Scientist: The target is the phosphoesterase HXTX from Bacteroidota.

Target sequence: MQADPLLLTLKTDQKTQEYFDSLRKQYFPAERNWLDAHVMLFHQLPAGEQQILSDIADIAASTTAFGIDIIAPKHIGRGVAYKIESPQLLMIHKRMQALWQQWLIPQDKHSLWPHITIQNKVDPVVAQATLVKVAERFEPFKAVAKGLMLWEYKGGPWNFVAEWLFKAN

Starting binder: MFKFSFFFDDSLEGNYKEMFEWLRKLMEKNGDYNKEAEKKLEEQEKIAEKIYREEGPEPVHAMVLKMIMDYLKKQ

Modelled complex:
Amino acid sequence: MQADPLLLTLKTDQKTQEYFDSLRKQYFPAERNWLDAHVMLFHQLPAGEQQILSDIADIAASTTAFGIDIIAPKHIGRGVAYKIESPQLLMIHKRMQALWQQWLIPQDKHSLWPHITIQNKVDPVVAQATLVKVAERFEPFKAVAKGLMLWEYKGGPWNFVAEWLFKAN
Amino acid sequence: MFKFSFFFDDSLEGNYKEMFEWLRKLMEKNGDYNKEAEKKLEEQEKIAEKIYREEGPEPVHAMVLKMIMDYLKKQ
Repeated sequence: MQADPLLLTLKTDQKTQEYFDSLRKQYFPAERNWLDAHVMLFHQLPAGEQQILSDIADIAASTTAFGIDIIAPKHIGRGVAYKIESPQLLMIHKRMQALWQQWLIPQDKHSLWPHITIQNKVDPVVAQATLVKVAERFEPFKAVAKGLMLWEYKGGPWNFVAEWLFKAN
Repeated sequence: MFKFSFFFDDSLEGNYKEMFEWLRKLMEKNGDYNKEAEKKLEEQEKIAEKIYREEGPEPVHAMVLKMIMDYLKKQ
């Protein structure tokens, strides 16, 4: 029996989640749109490692909900994503990388470029047209990081495993 | 057999590698793919990988997008 790998994402405030879910519904190819919008932190973590679960819980318990800045839509080659800036998110991610170094795949060892994808797996010219459209009236805004969410990779849709909320302000 | 080598939605490193593969397939379709073209693509992929490690994905996306758009203009 092969255990499915885990993914870790940042939970944002509900208004922000709904904003990007709507854009994803509009621009992500419908036949490939298995997921709600998300902020990816780790793409592949081993299942069954209790240290990972306890570390997530400890980090969440010692973190107060914090601001993240939604900066701009960006072309990501075969799609469009919104760039996020948050020094605190980068710090938390580096902490987790250090704790889990022995288990990280190469992709998860890079410095985080926080983002939320609204479109992927389209031709680059289609992505360029989307970028022009969504950038036209975009204004940068602030969102709130509310917690961490753990998922199980199932080949298409992710299966929700657990969520840990940060401390309220 | 591992299924997660294809992260269909959100793998930024996989995206630029998929962009190179997309370009290869387009060049094959147009009759522009040969050993010389593949050699240049491999050189560019090595540069992209280095930039990704040192600077992150944003400049890599810009680099590979420019390659694709330049190729499309010549068609």

All structures and binding outcomes here are computed, not measured.

The first step changes binder Met1 to His and Phe8 to Tyr. Met1 has no steady contact, while loop residue Phe8 makes a backbone hydrogen bond to target Lys121. What happens?

Colleague: Predicted binding is about the same, so the starting design remains the parent, the one we build on. The pose shifts, neither new residue holds a steady contact, and binder Phe4 leaves target Pro5.

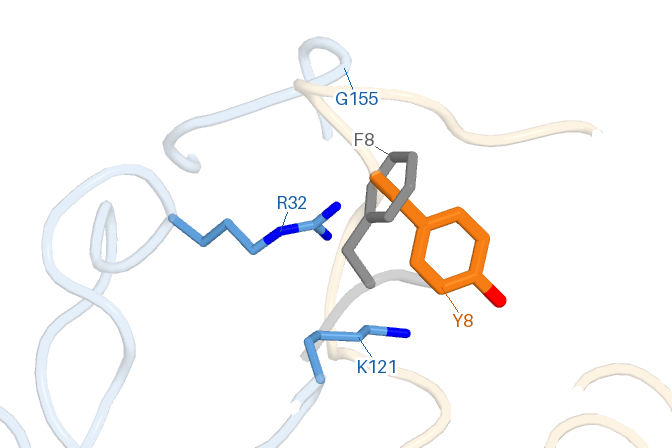
Binder Phe8 to Tyr near target Arg32, Lys121 and Gly155, with the old side chain gray, the new one orange and target residues blue. Dashes in these pictures mark polar contacts in a single prediction; some don't hold up in repeat predictions, and the text doesn't count them.

Scientist: What about binder Arg53 to Lys with Glu58 to Lys? Arg53 has no steady partner. Glu58, in helix 3, forms salt bridges with target Lys74 and Lys83, and both packs against and hydrogen bonds to Trp113.

Colleague: That ranks far worse, and the binder cannot be placed reliably. A positive charge facing the target's lysines probably turns attraction into repulsion, though this step doesn't separate the mutations.

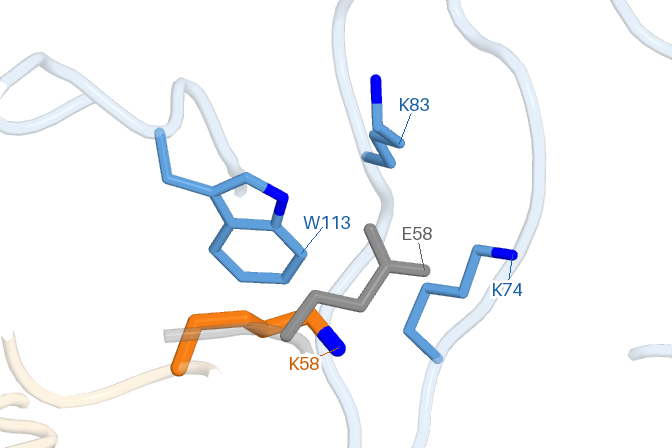
Binder Glu58 to Lys beside target Lys74, Lys83 and Trp113.

Scientist: Next, binder Trp22 to Glu and Leu72 to Tyr. Trp22, in helix 1, lies against target Asp123 and Pro124 and hydrogen bonds to the aspartate. Leu72, in helix 3, grazes target Val125.

Colleague: Predicted binding is weaker, again without a dependable pose. Replacing a broad ring with a negative charge near target Asp123 is a plausible cause, but the tyrosine may contribute.

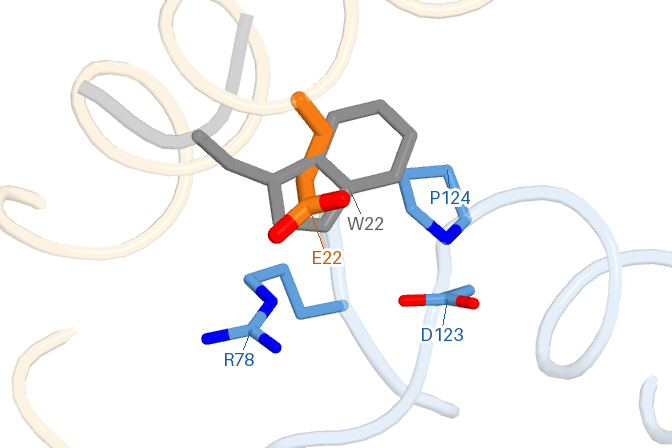
Binder Trp22 to Glu with target Arg78, Asp123 and Pro124.

Scientist: Suppose the only mutation is binder Glu58 to Ala, at the site touching target Lys74, Lys83 and Trp113.

Colleague: It is computed to be unfavorable. Alanine still rests against Trp113, but the salt bridges and hydrogen bond vanish, and new packing between binder Phe7 and target Tyr153 doesn't compensate. The carboxylate itself seems to matter.

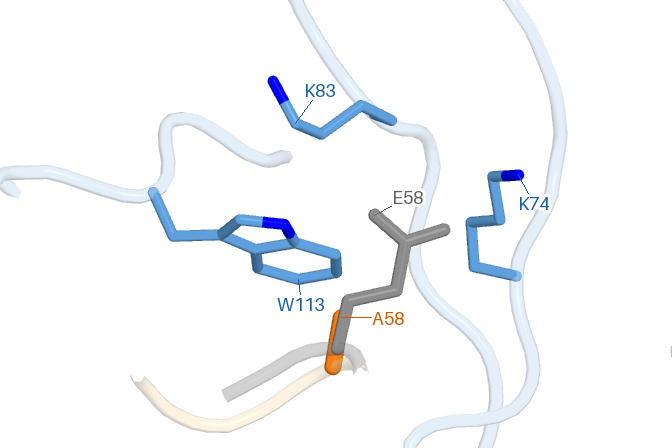
Binder Glu58 to Ala facing target Lys74, Lys83 and Trp113.

Scientist: How do binder His61 to Glu and Leu72 to Ile fare? Both are in helix 3, with His61 against target Ile76 and Leu72 just reaching target Val125.

Colleague: They are predicted to impair binding. Glu61 packs against target Ile76 and Gly77, and Ile72 remains marginal. Binder Phe7 and Met19 gain contacts with target Tyr153 and Pro124 respectively, while binder Tyr52 loses target His110. Partly burying a charge against isoleucine may be the cost.

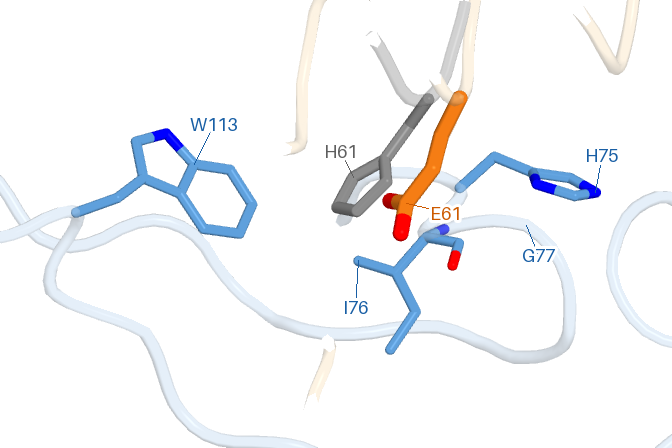
Binder His61 to Glu near target His75, Ile76, Gly77 and Trp113.

Scientist: And binder His61 to Phe alone, changing the ring that meets target Ile76?

Colleague: Predicted binding is much stronger, and this becomes the parent. Phe61 covers target Ile76 and Gly77, although binder Phe4 loses target Pro5 and binder Glu18 loses its salt bridge to target Lys121. Glutamate also reaches Gly77, so the likely advantage is covering this patch with a nonpolar ring, which sheds water easily.

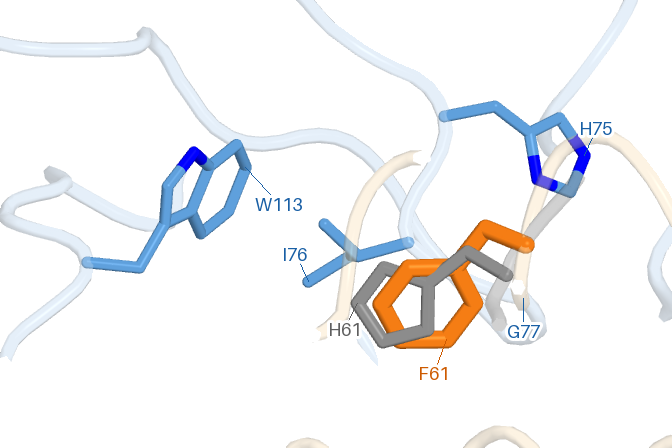
Binder His61 to Phe near target His75, Ile76, Gly77 and Trp113.

Scientist: Now take binder Trp22 to Arg and Phe61 to Trp. The former sits on target Asp123 and Pro124, the latter on target Ile76 and Gly77.

Colleague: Together they are predicted to destabilize the complex greatly. Arg22 forms a salt bridge with Asp123 but lies near target Arg78, another positive charge. Trp61 only skims target His75 and Gly77. Binder Glu18 regains target Lys121, yet lost ring packing at both sites, plus repulsion, probably outweighs that.

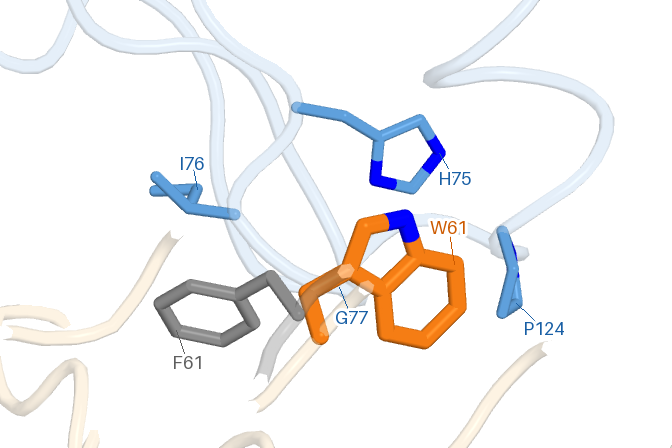
Binder Phe61 to Trp with target His75, Ill76, Gly77 and Pro124.

Scientist: In the binder's loop, what about Ser5 to Trp and Phe6 to Met? Ser5 has no lasting contact, and Phe6 leans on target Trp34.

Colleague: The ranking hardly moves, so the parent stays. Trp5 packs against target Tyr153 and Trp158, Met6 finds no steady partner, and binder Glu18 pairs with target Lys121. The gains and the loss may cancel.

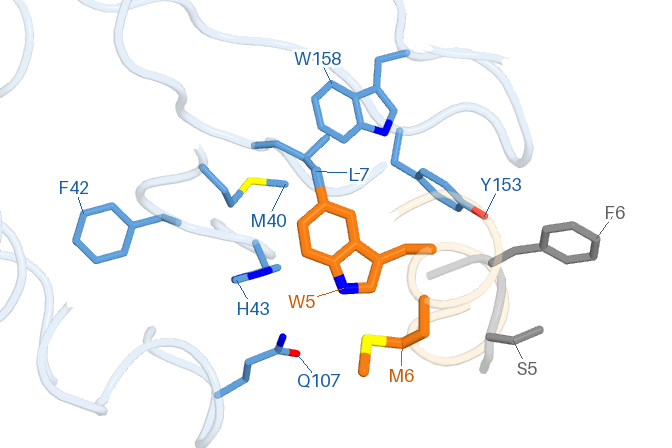
Binder Ser5 to Trp and Phe6 to Met near target His43, Tyr153 and Trp158, with the old binder laid onto the new pose.

Scientist: The next step is binder Ser11 to Asn with Val64 to Ile. Ser11, in the loop, brushes target Gln107, and Val64, in helix 3, has no steady contact.

Colleague: Predicted binding is essentially unchanged, and neither is kept. Both new residues stay as peripheral as the old ones. Binder Asp10 gains hydrogen bonds to target Gln107 and His115, without evident benefit.

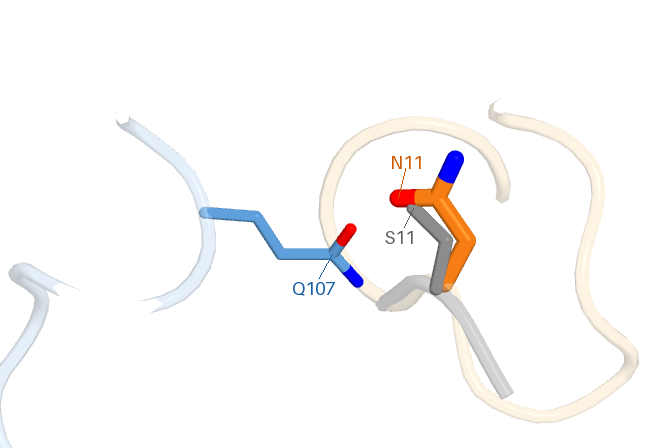
Binder Ser11 to Asn beside target Gln107.

Scientist: Consider binder Asn15 to Gln and Glu58 to Tyr. Asn15, in helix 1, hydrogen bonds to target Asn120 and the Ile76 backbone. Glu58 holds target Lys74, Lys83 and Trp113.

Colleague: This pair ranks far worse. Gln15 makes only glancing contact with target Ile76, Arg78 and Asn120. Tyr58 lies against the lysines without salt bridges, and binder Leu12 loses target Trp113. Both the longer amide and the missing charge could be responsible.

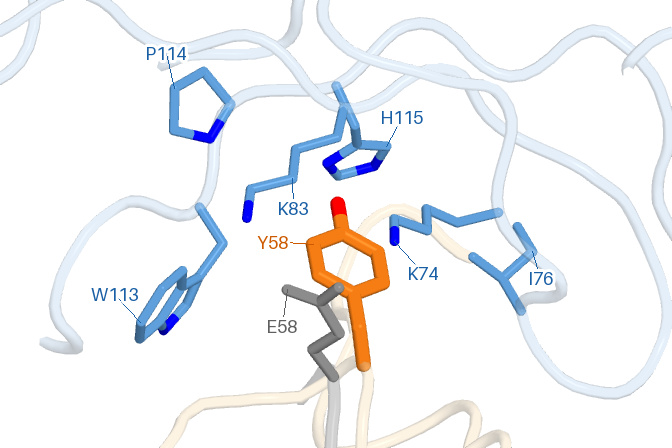
Binder Glu58 to Tyr among target Lys74, Ile76, Lys83 and Trp113.

Scientist: What follows from binder Asp10 to His and Phe61 to Tyr? Loop residue Asp10 touches and hydrogen bonds to target His38, while Phe61 covers target Ile76 and Gly77.

Colleague: Weaker predicted binding. His10 packs against target Met40 instead, and Tyr61 keeps the ring's contacts. Hydrogen bonds from binder Asn15 to target Asn120 and binder Glu58 to target Trp113 disappear. Those polar losses may explain it, but neither mutation can be singled out.

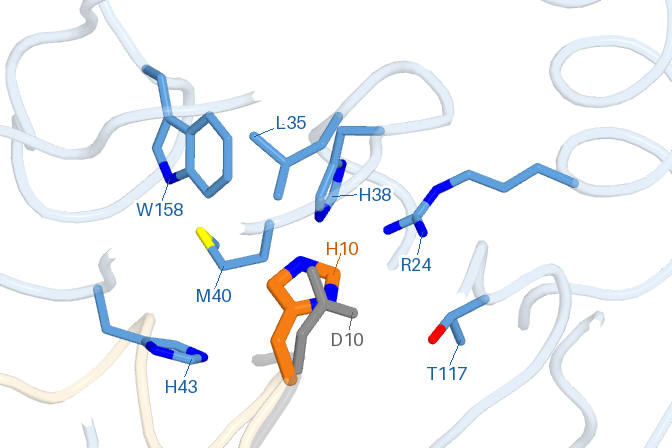
Binder Asp10 to His near target His38, Met40 and His43.

Scientist: Then binder Phe8 to Asp and Met19 to Gln. In this parent, Phe8 rests on target Ile105, and Met19, in helix 1, on target Gly77.

Colleague: The pair is predicted to improve binding, and both carry forward. Asp8 lightly touches target His43 and Lys121, Gln19 still meets Gly77, and binder Asp10 gains a hydrogen bond to target His115. The loop may settle better, but the contacts offer no clear explanation.

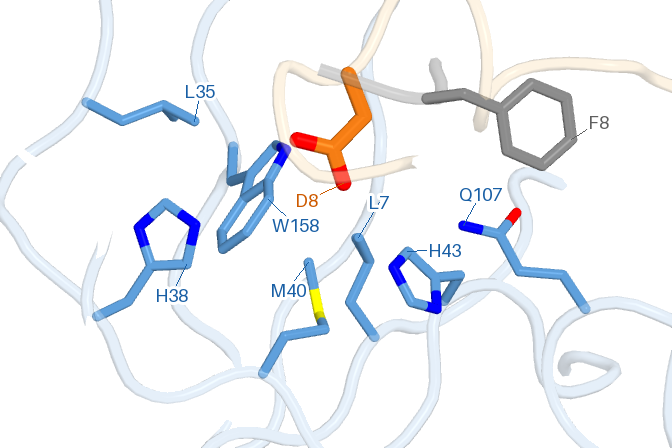
Binder Phe8 to Asp with target His38, Met40, His43 and Trp158.

Scientist: How about binder Phe2 to Ile and Asn15 to Tyr? Phe2, in the loop, packs against target Pro5, and Asn15 links target Asn120 and the Ile76 backbone.

Colleague: That is computed to be strongly unfavorable. Ile2 just grazes target Gln44, and Tyr15 presses on Ile76 and Asn120 without the hydrogen bonds. Binder Asp9 loses its backbone bond to target Asn120, binder Glu18 loses a salt bridge to target Arg78, and binder Phe61 trades target Gly77 for Trp113. I suspect the bulky ring disrupts a closely fitted polar site.

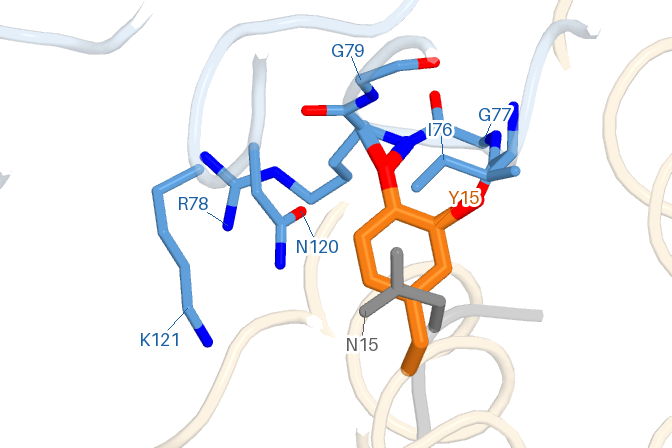
Binder Asn15 to Tyr among target Ile76, Gly77, Arg78 and Asn120.

Scientist: Take binder Phe6 to Asp and Asp9 to Glu, both in the loop. Phe6 now has no steady partner. Asp9 forms a salt bridge with target Arg24, packs against Phe28 and Asn120, and makes a backbone hydrogen bond to Asn120.

Colleague: This ranks better and becomes the parent. Glu9 keeps those interactions, and Asp6 brushes target Gln107. The pose shifts, with binder Asp10 gaining packing on target His38 and losing its bond to His115. Longer reach at position 9 or removal of an idle nonpolar ring might help, but the step cannot tell us which.

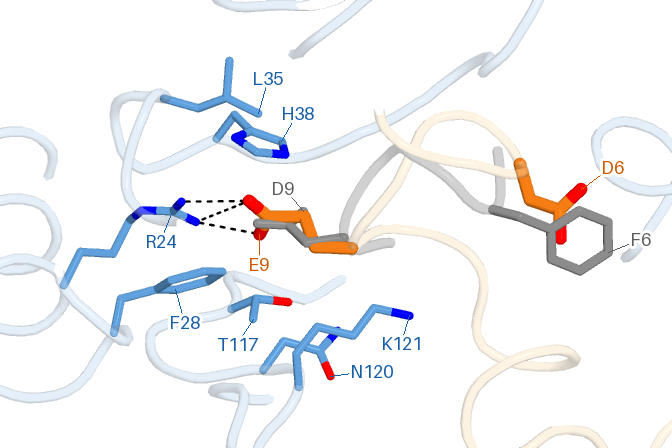
Binder Asp9 to Glu and Phe6 to Asp, with target Arg24, Phe28, His38 and Asn120.

Scientist: What does binder Phe7 to Asp do alone? That loop residue has no steady contact in this parent.

Colleague: It is computed to be about neutral and isn't kept. Asp7 gains a salt bridge with target Arg32, but the attraction may only repay the cost of displacing water and ordering the loop.

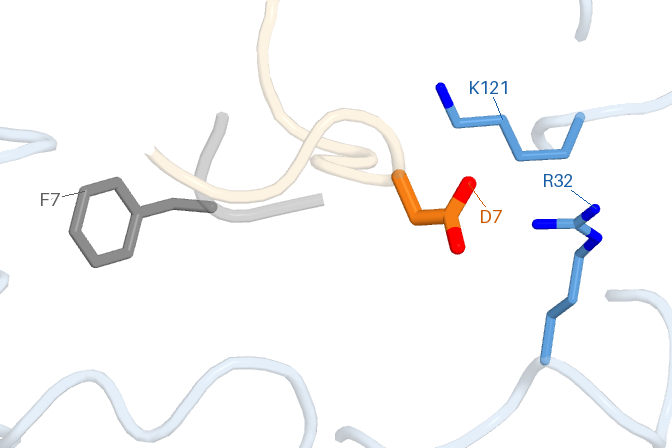
Binder Phe7 to Asp near target Arg32 and Lys121, with the old binder laid onto the new pose.

Scientist: And binder Tyr52 to Phe, in helix 2, where the ring lies against target His110?

Colleague: Predicted binding stays level, so the parent keeps tyrosine. Phenylalanine makes the same contact, suggesting that the hydroxyl adds little.

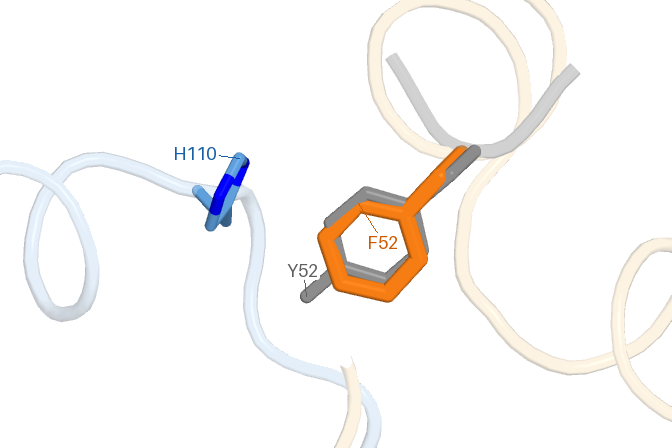
Binder Tyr52 to Phe beside target His110.

Scientist: What about binder Glu9 to Asp with Phe61 to His? Glu9 engages target Arg24, Phe28 and Asn120, and Phe61 covers target Ile76 and Gly77.

Colleague: These reversals are predicted to destabilize the complex. Asp9 keeps the salt bridge and backbone bond, packing against target Phe28 and Leu35, while His61 misses Gly77. Binder Asp10 loses target His38 and Met40, although binder Asp8 and Leu12 gain target Trp158 and Ile76 respectively. The result fits the earlier preference for Phe61, but position 9 may contribute.

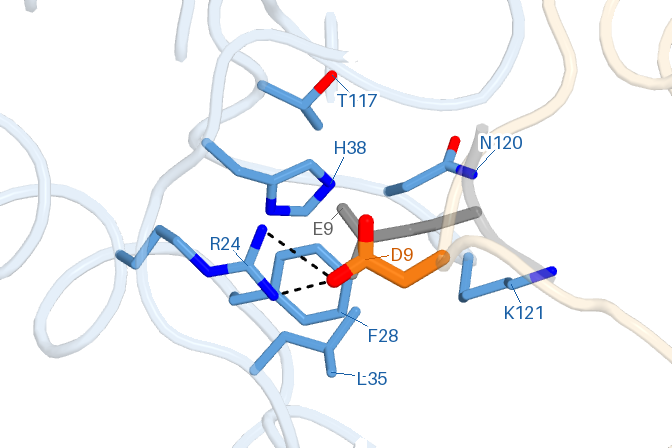
Binder Glu9 to Asp near target Arg24, Phe28, Leu35 and Asn120.

Scientist: Which design is best overall?

Colleague: The one carrying Phe6 to Asp, Phe8 to Asp, Asp9 to Glu, Met19 to Gln and His61 to Phe. It ranks far better than the start, and its interface is predicted with confidence.

Final binder: MFKFSDFDEDSLEGNYKEQFEWLRKLMEKNGDYNKEAEKKLEEQEKIAEKIYREEGPEPVFAMVLKMIMDYLKKQ

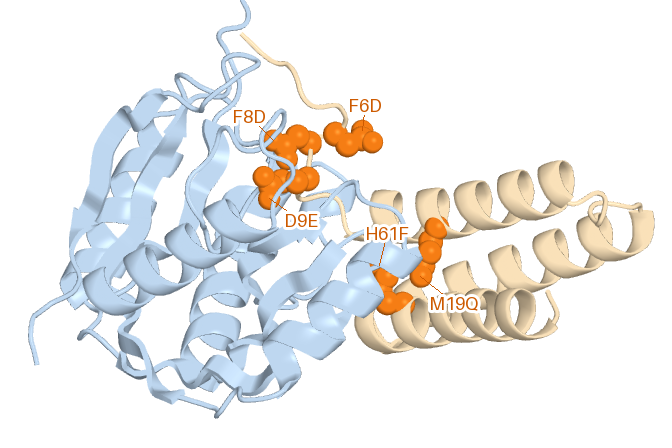
The final complex, with the target pale blue, the binder pale orange and side chains that differ from the start as orange spheres.

Scientist: So what does this target want from a binder?

Colleague: The predictions most clearly favor phenylalanine at binder position 61, over target Ile76 and Gly77, and glutamate at 58, facing target Lys74, Lys83 and Trp113. Single mutations support both.

Paired mutations suggest a short amide at binder position 15 for target Asn120 and the Ile76 backbone, and tryptophan at 22 for target Asp123 and Pro124. They also favor an acidic binder loop, with Glu9 meeting target Arg24 and Asp10 meeting target His38. Around these, binder Leu12 and Pro57 pack against target Trp113, binder Glu18 pairs with target Arg78 and Lys121, and either tyrosine or phenylalanine at 52 suits target His110.

The predictions argue against removing or reversing the charge at binder position 58 and, less directly, against enlarging residue 15 or putting charges at 22 or 61. Extra contacts at loop positions 5 and 7 bring no clear predicted gain.